# Minibinder mutations at a thioredoxin interface

The target was thioredoxin from Methylobacterium.

Target sequence: MTIPSVTDATFQAEVLDTAAPVLLKLWAPWCGPCRAMNPVIEEVAAEYADEIAVRAANIEADPAIAERLAVRGIPLLVLFRDGAEVGRVSGVLSKTRVCVFIDGHLGSAE

Starting binder sequence: RRLSRSERFRRMKRIIRLFLSELEKQGLDDDERRMKDELKRAVARGLDDERDERRLFDLFVKVAERALERRSDGEFREIFRELLRMMERLMRER

All structures and effects on binding described here were computed, and none has been checked by experiment.

## The binder's N-terminus and contact helices

Trial 1 introduced R1M/R89I into the binder. R1, in the N-terminal loop, had grazed target A109, and R89, in helix 4, had grazed target G104. Predicted affinity was essentially unchanged, and the starting design remained the parent sequence. M1 stayed marginal and I89 made no lasting contact, suggesting that neither arginine had contributed much.

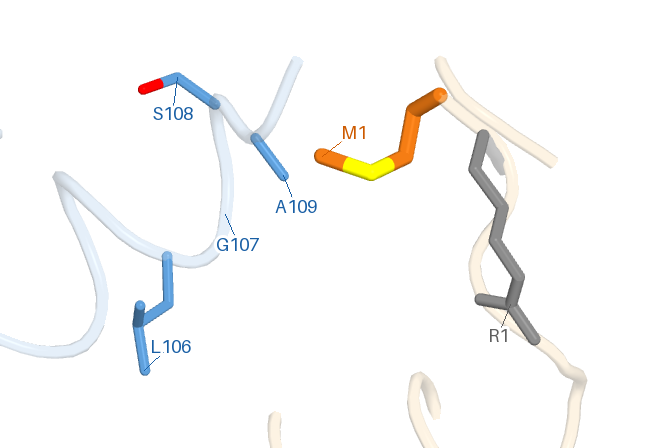
R1M near target L106 to A109, with the old binder overlaid on the new pose, the old side chain gray, the new one orange and target residues blue. Here and below, any dashes link polar atoms that lie close in one sampled model; the text goes by what most predictions agree on, which may be fewer bonds.

In trial 2, R10Y/I79E replaced a helix 1 arginine lying against target E51 and a helix 4 isoleucine resting on target T96 and R97. Predicted affinity fell. Y10 hydrogen-bonded to the target's E47 backbone and E79 to its S94, but binder E22 lost hold of T96, and binder E75 lost its salt bridge to R97. A charge in place of nonpolar I79 may have unsettled this region, although the mutations were not separated.

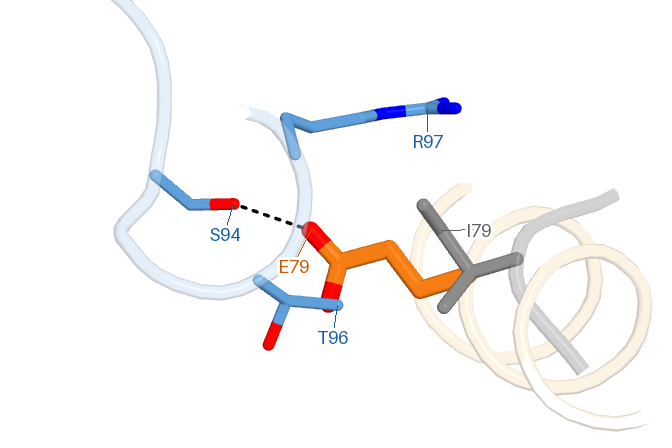
I79E with target S94, T96 and R97.

Trial 3 combined R14Q/E82I. R14, in helix 1, had lain against target E47 and Y48 while forming salt bridges to E47, E51 and D103; E82, in helix 4, had contacted target V100. Predicted affinity fell sharply, and the binder could not be placed reliably. Glutamine cannot balance that cluster of acids, a plausible cause, though E82I may have contributed.

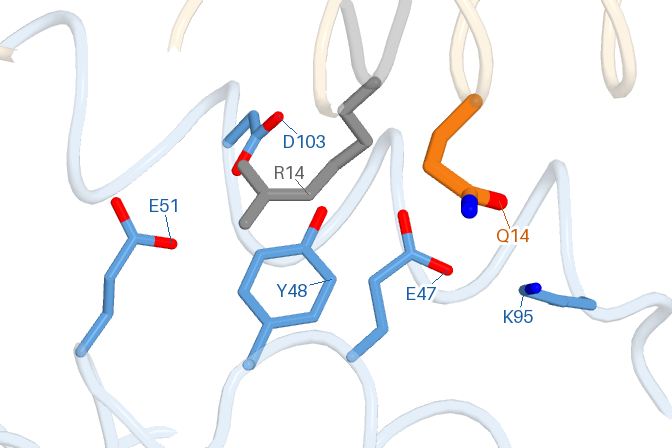
R14Q with target E47, Y48, E51 and D103.

Trial 4 tested E22Q alone, at a helix 1 residue that touched and hydrogen-bonded to target T96. A large fall in predicted affinity followed, with no dependable binding pose. Since glutamine is nearly the same shape as glutamate, the charged carboxylate, a stronger hydrogen-bond acceptor, probably mattered.

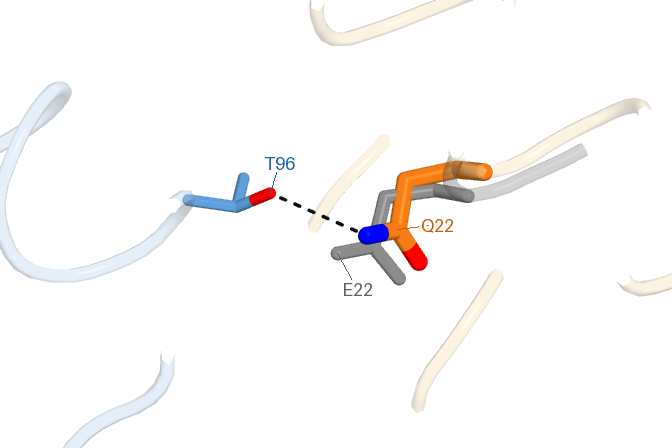
E22Q beside target T96.

R10H, in trial 5, changed the arginine resting against target E51. Predicted affinity held steady, and the parent sequence was retained. H10 hydrogen-bonded to E51, so a smaller polar residue apparently served equally well.

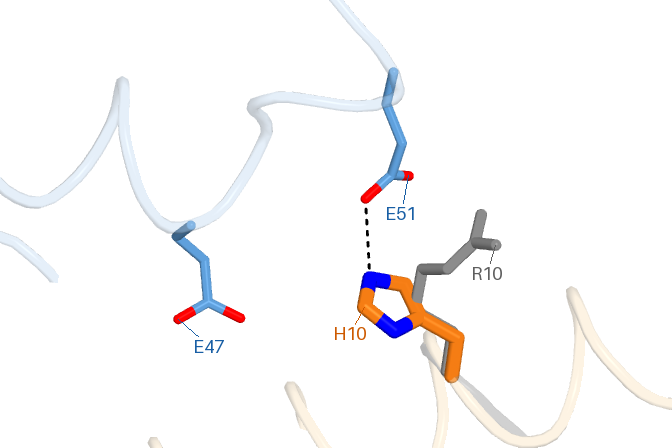
R10H with target E47 and E51.

## The surface around target V100 and D103

Trial 6 made two helix 4 mutations, E78D/M86L. E78 had formed a salt bridge with target R97, and M86 had lain across target V100 and D103. Predicted affinity rose substantially, and this variant became the parent sequence. L86 kept both contacts, while D78 only brushed R97. Elsewhere, binder L83 settled against V100, R14 hydrogen-bonded to target Y48, and R89 to the target's D103 backbone. The less flexible leucine may have seated the helix better, but neither mutation was tested alone.

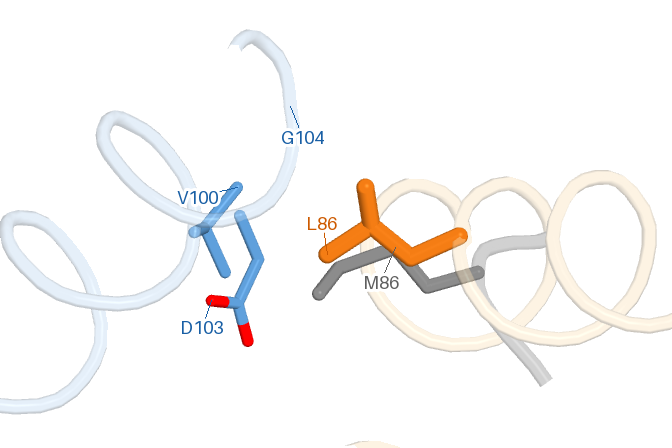
M86L with target V100, D103 and G104.

Trial 7 paired I15H/R51D. I15, in helix 1, had only skimmed target D103, and binder R51, in helix 3, had no consistent target contact. There was little change in predicted affinity, and neither mutation was kept. H15 gained a hydrogen bond to D103, perhaps merely replacing one with water, while D51 remained outside the interface.

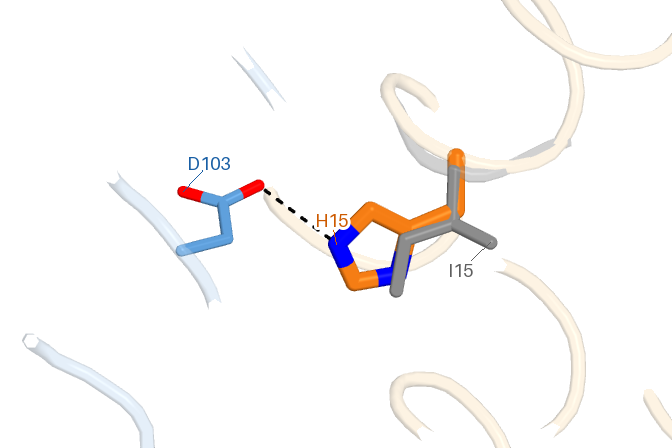
I15H beside target D103.

In trial 8, R11M altered a helix 1 residue that formed a salt bridge with target E51 and leaned on target L106. Predicted affinity rose, and the mutation joined E78D/M86L in the parent sequence. M11 contacted target D103 and L106, and binder L3 came to rest on target G107. Nonpolar packing beside L106 appeared to be worth more than the salt bridge.

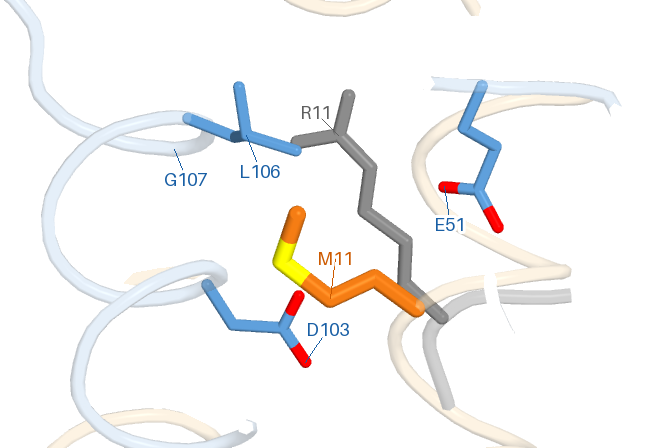
R11M with target E51, D103, L106 and G107.

## The target's C-terminus and neighboring helices

Trial 9 introduced R1L/R17E. R1 had loosely approached target R81 and S108 to E110, and R17, in helix 1, had formed a salt bridge with target E47. Predicted affinity fell steeply. E17 put a negative charge near E47, L1 made no persistent contact, and binder L3 and M11 lost their contacts with target G107 and L106. Charge repulsion was the likelier cause, given the weak involvement of position 1.

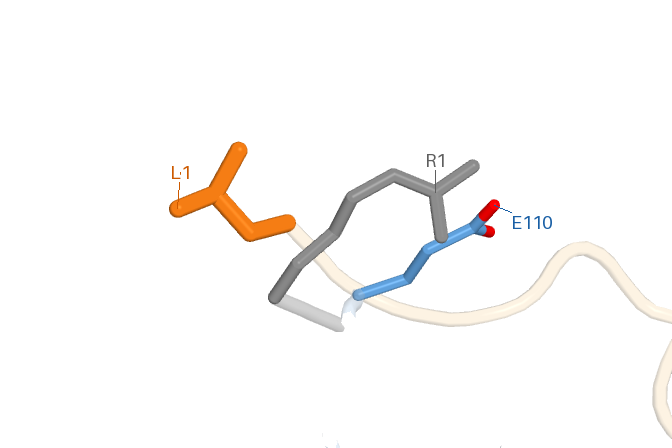
R1L near target E110, with the old binder overlaid on the new pose.

E22L/L86V, in trial 10, changed the hydrogen-bond partner of target T96 and the leucine covering target V100 and D103. The fall in predicted affinity was large, and no credible complex emerged. Leucine cannot make the hydrogen bond, and valine is shorter and less suited to a helix, so either mutation could have been responsible.

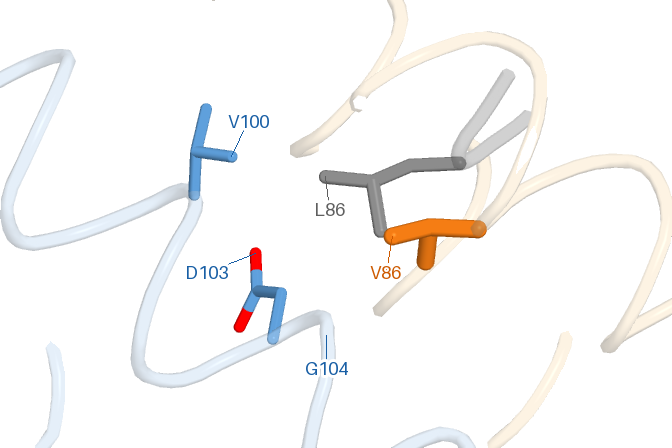
L86V with target V100, D103 and G104.

Trial 11 applied E82Y/E93S to helix 4. E82 now barely reached target V100, while E93 hydrogen-bonded to the backbone of target A109. Predicted affinity fell markedly, leaving the binder's position uncertain. Tyrosine may have crowded the interface, or serine may have been too short to reach A109.

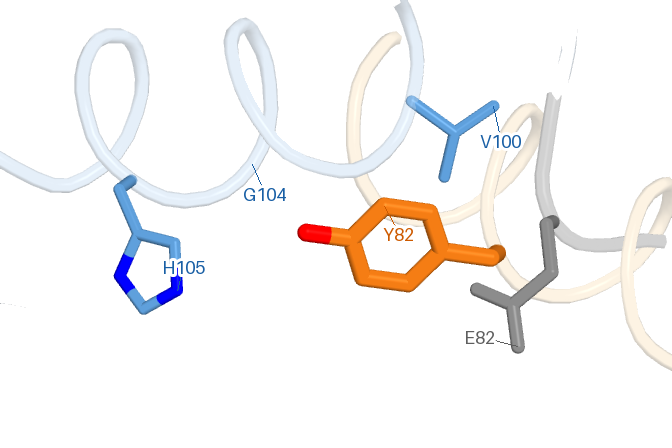
E82Y with target V100, G104 and H105.

In trial 12, R1H/E22D changed the arginine near the target's C-terminus and the glutamate bonded to target T96. Predicted affinity stayed about level, and the parent sequence stood. H1 remained peripheral, and D22 preserved the hydrogen bond. Binder R10 gained a salt bridge to target E51, while D78 lost the one it made to target R97 in the parent sequence. Together with E22Q, this suggested that the carboxylate at position 22 mattered more than its reach.

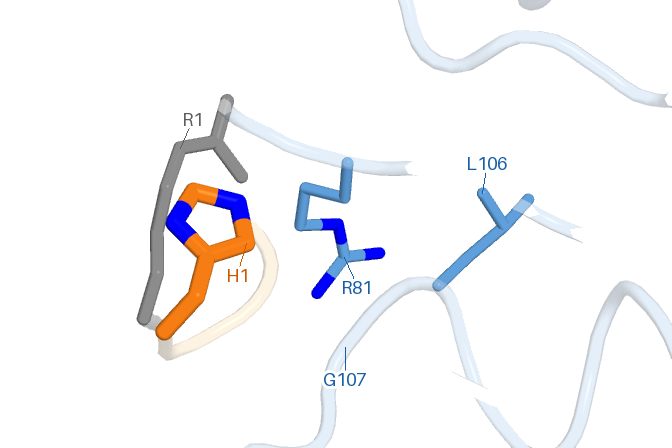
R1H with target R81, L106 and G107.

## Helix 4 opposite target V100

Trial 13 made the single mutation L83N, at a leucine that sat against target V100. Predicted affinity fell considerably. N83 scarcely met V100, binder R14 lost its salt bridge to target E47, and R89 lost its packing against target G104. A polar amide probably covered the valine poorly, loosening both helices.

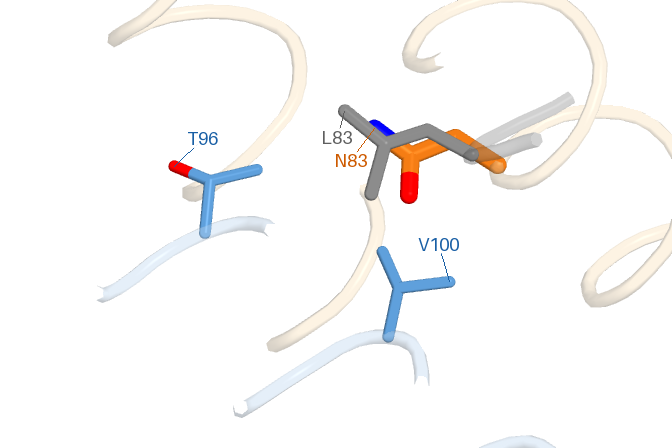
L83N with target T96 and V100.

Trial 14 combined E22D/L86K, at the residues contacting target T96 and target V100 and D103, respectively. Again predicted affinity fell by a wide margin. D22 kept its hydrogen bond, but K86 retained only the V100 contact and formed no salt bridge with D103. Binder L83 shifted from V100 to T96, and the bonds from R14 to target Y48 and from D78 to target R97 disappeared. Because E22D had been tolerated alongside R1H, the charged lysine beside nonpolar V100 was the probable cause.

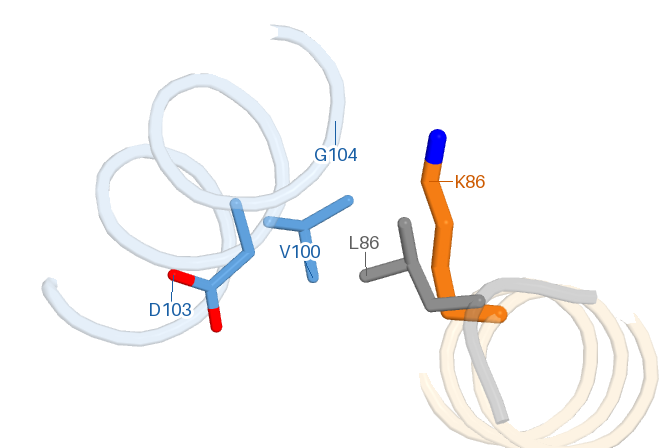
L86K with target V100, D103 and G104.

## Helix 1 opposite target E47 and E51

In trial 15, R10W/R17E replaced the arginines contacting target E51 and E47, respectively. Predicted affinity fell heavily, and the model gave no trustworthy pose. The shared R17E mutation and similar result in trial 9 pointed to repulsion from E47, although the bulky tryptophan could not be ruled out.

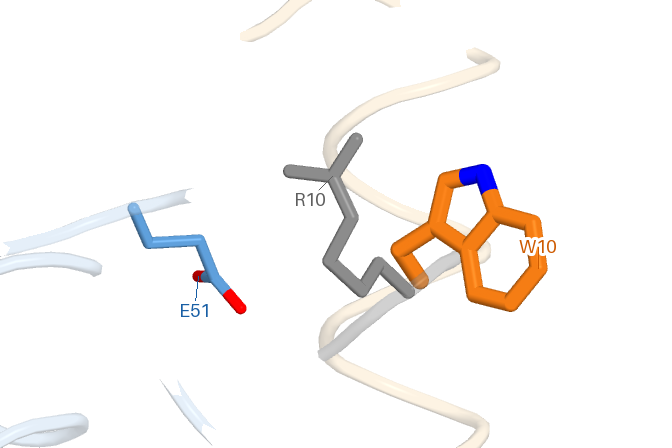
R10W beside target E51.

Trial 16 introduced R14T/R17S. Both arginines had formed salt bridges with target E47, and R14 had also engaged target Y48, E51 and D103. A steep fall in predicted affinity left no well-defined complex. Short, neutral side chains presumably could neither reach the acidic patch nor complement its charge.

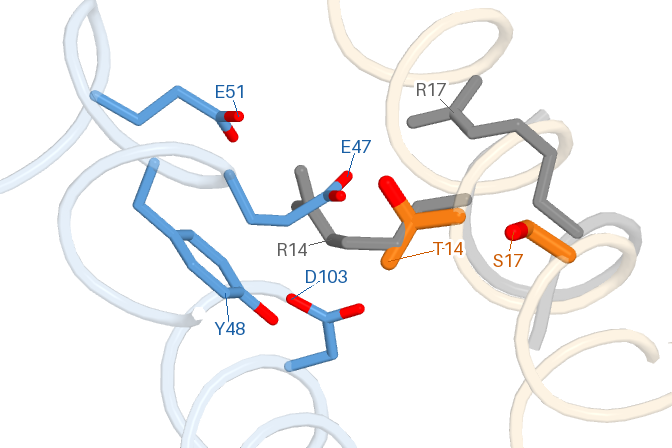
R14T/R17S with target E47, Y48, E51 and D103, the variant overlaid on the earlier design's pose.

Trial 17 tested L18V/I79D. L18, in helix 1, had rested on target T96 and C99, and I79 on target T96 and R97. Predicted affinity fell far below that of the parent sequence. V18 kept its contacts and added target E47, while D79 bonded to target S94 and R97. However, the binder's M11, R14 and E22 lost their respective interactions with target L106, E47 and T96, and E22 approached negatively charged target E43. As in trial 2, an acid at position 79 may have gained local bonds while displacing helix 1, though L18V could also have done so.

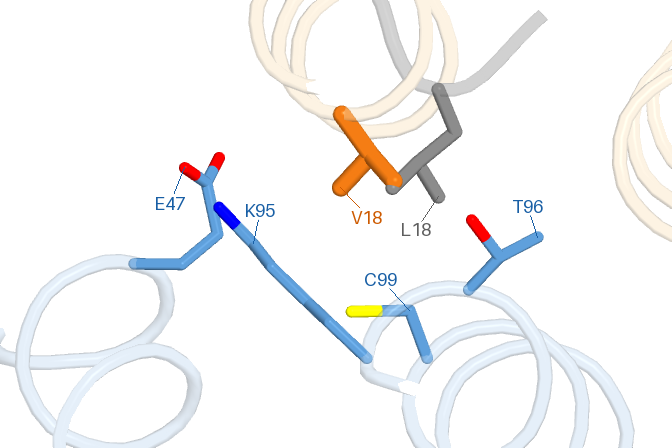
L18V with target E47, K95, T96 and C99.

R14Y/E75K, in trial 18, replaced the arginine spanning target E47, Y48, E51 and D103 and a helix 4 glutamate at the fringe of target R97. Predicted affinity fell greatly, and the binding pose was unresolved. Tyrosine could not supply the salt bridges, and lysine may have been repelled by R97.

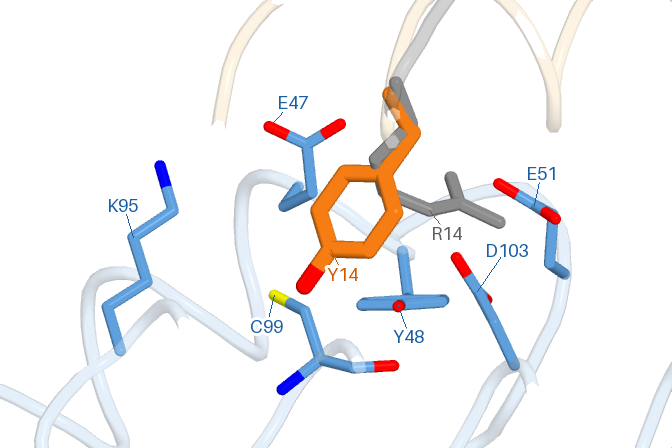
R14Y with target E47, Y48, E51 and D103, the variant overlaid on the earlier design's pose.

## The resulting interface

The best design came from trial 8 and carried R11M/E78D/M86L. Its interface was modeled with confidence, and its predicted affinity was far above that of the starting design.

Final binder sequence: RRLSRSERFRMMKRIIRLFLSELEKQGLDDDERRMKDELKRAVARGLDDERDERRLFDLFVKVAERALERRSDGEFRDIFRELLRLMERLMRER

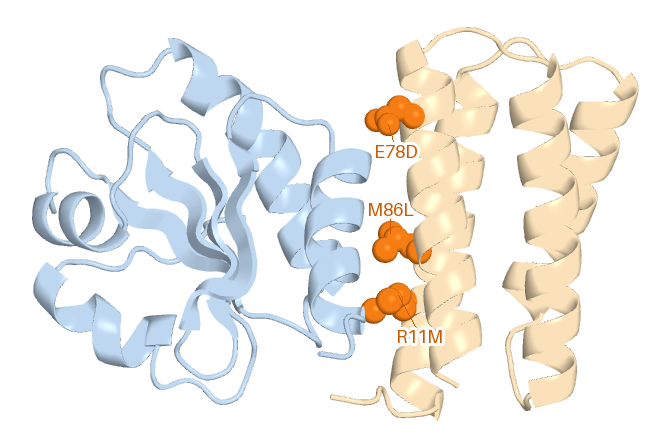
The whole final complex, with the target pale blue, the binder pale orange and the side chains of R11M/E78D/M86L as orange spheres.

The predictions favored long, positive side chains at binder positions 14 and 17, facing the target's acidic patch of E47, E51 and D103. Every variant replacing either arginine fared much worse, although each carried two mutations. At position 22 they favored a carboxylate, glutamate or aspartate, to hydrogen-bond with target T96.

Nonpolar binder residues carried the other main contacts: M11 beside target L106, L18 and I79 around T96, and L83 and L86 over V100. Single mutations supported this preference at positions 11 and 83. Binder positions 1, 10 and 15 tolerated some substitutions without a predicted gain.

The predictions argued against an acid at binder position 17 or 79, a neutral residue at 14 or 22, and a polar or charged residue at 83 or 86. New hydrogen bonds or salt bridges did not compensate when the existing contacts across the two helices were disturbed.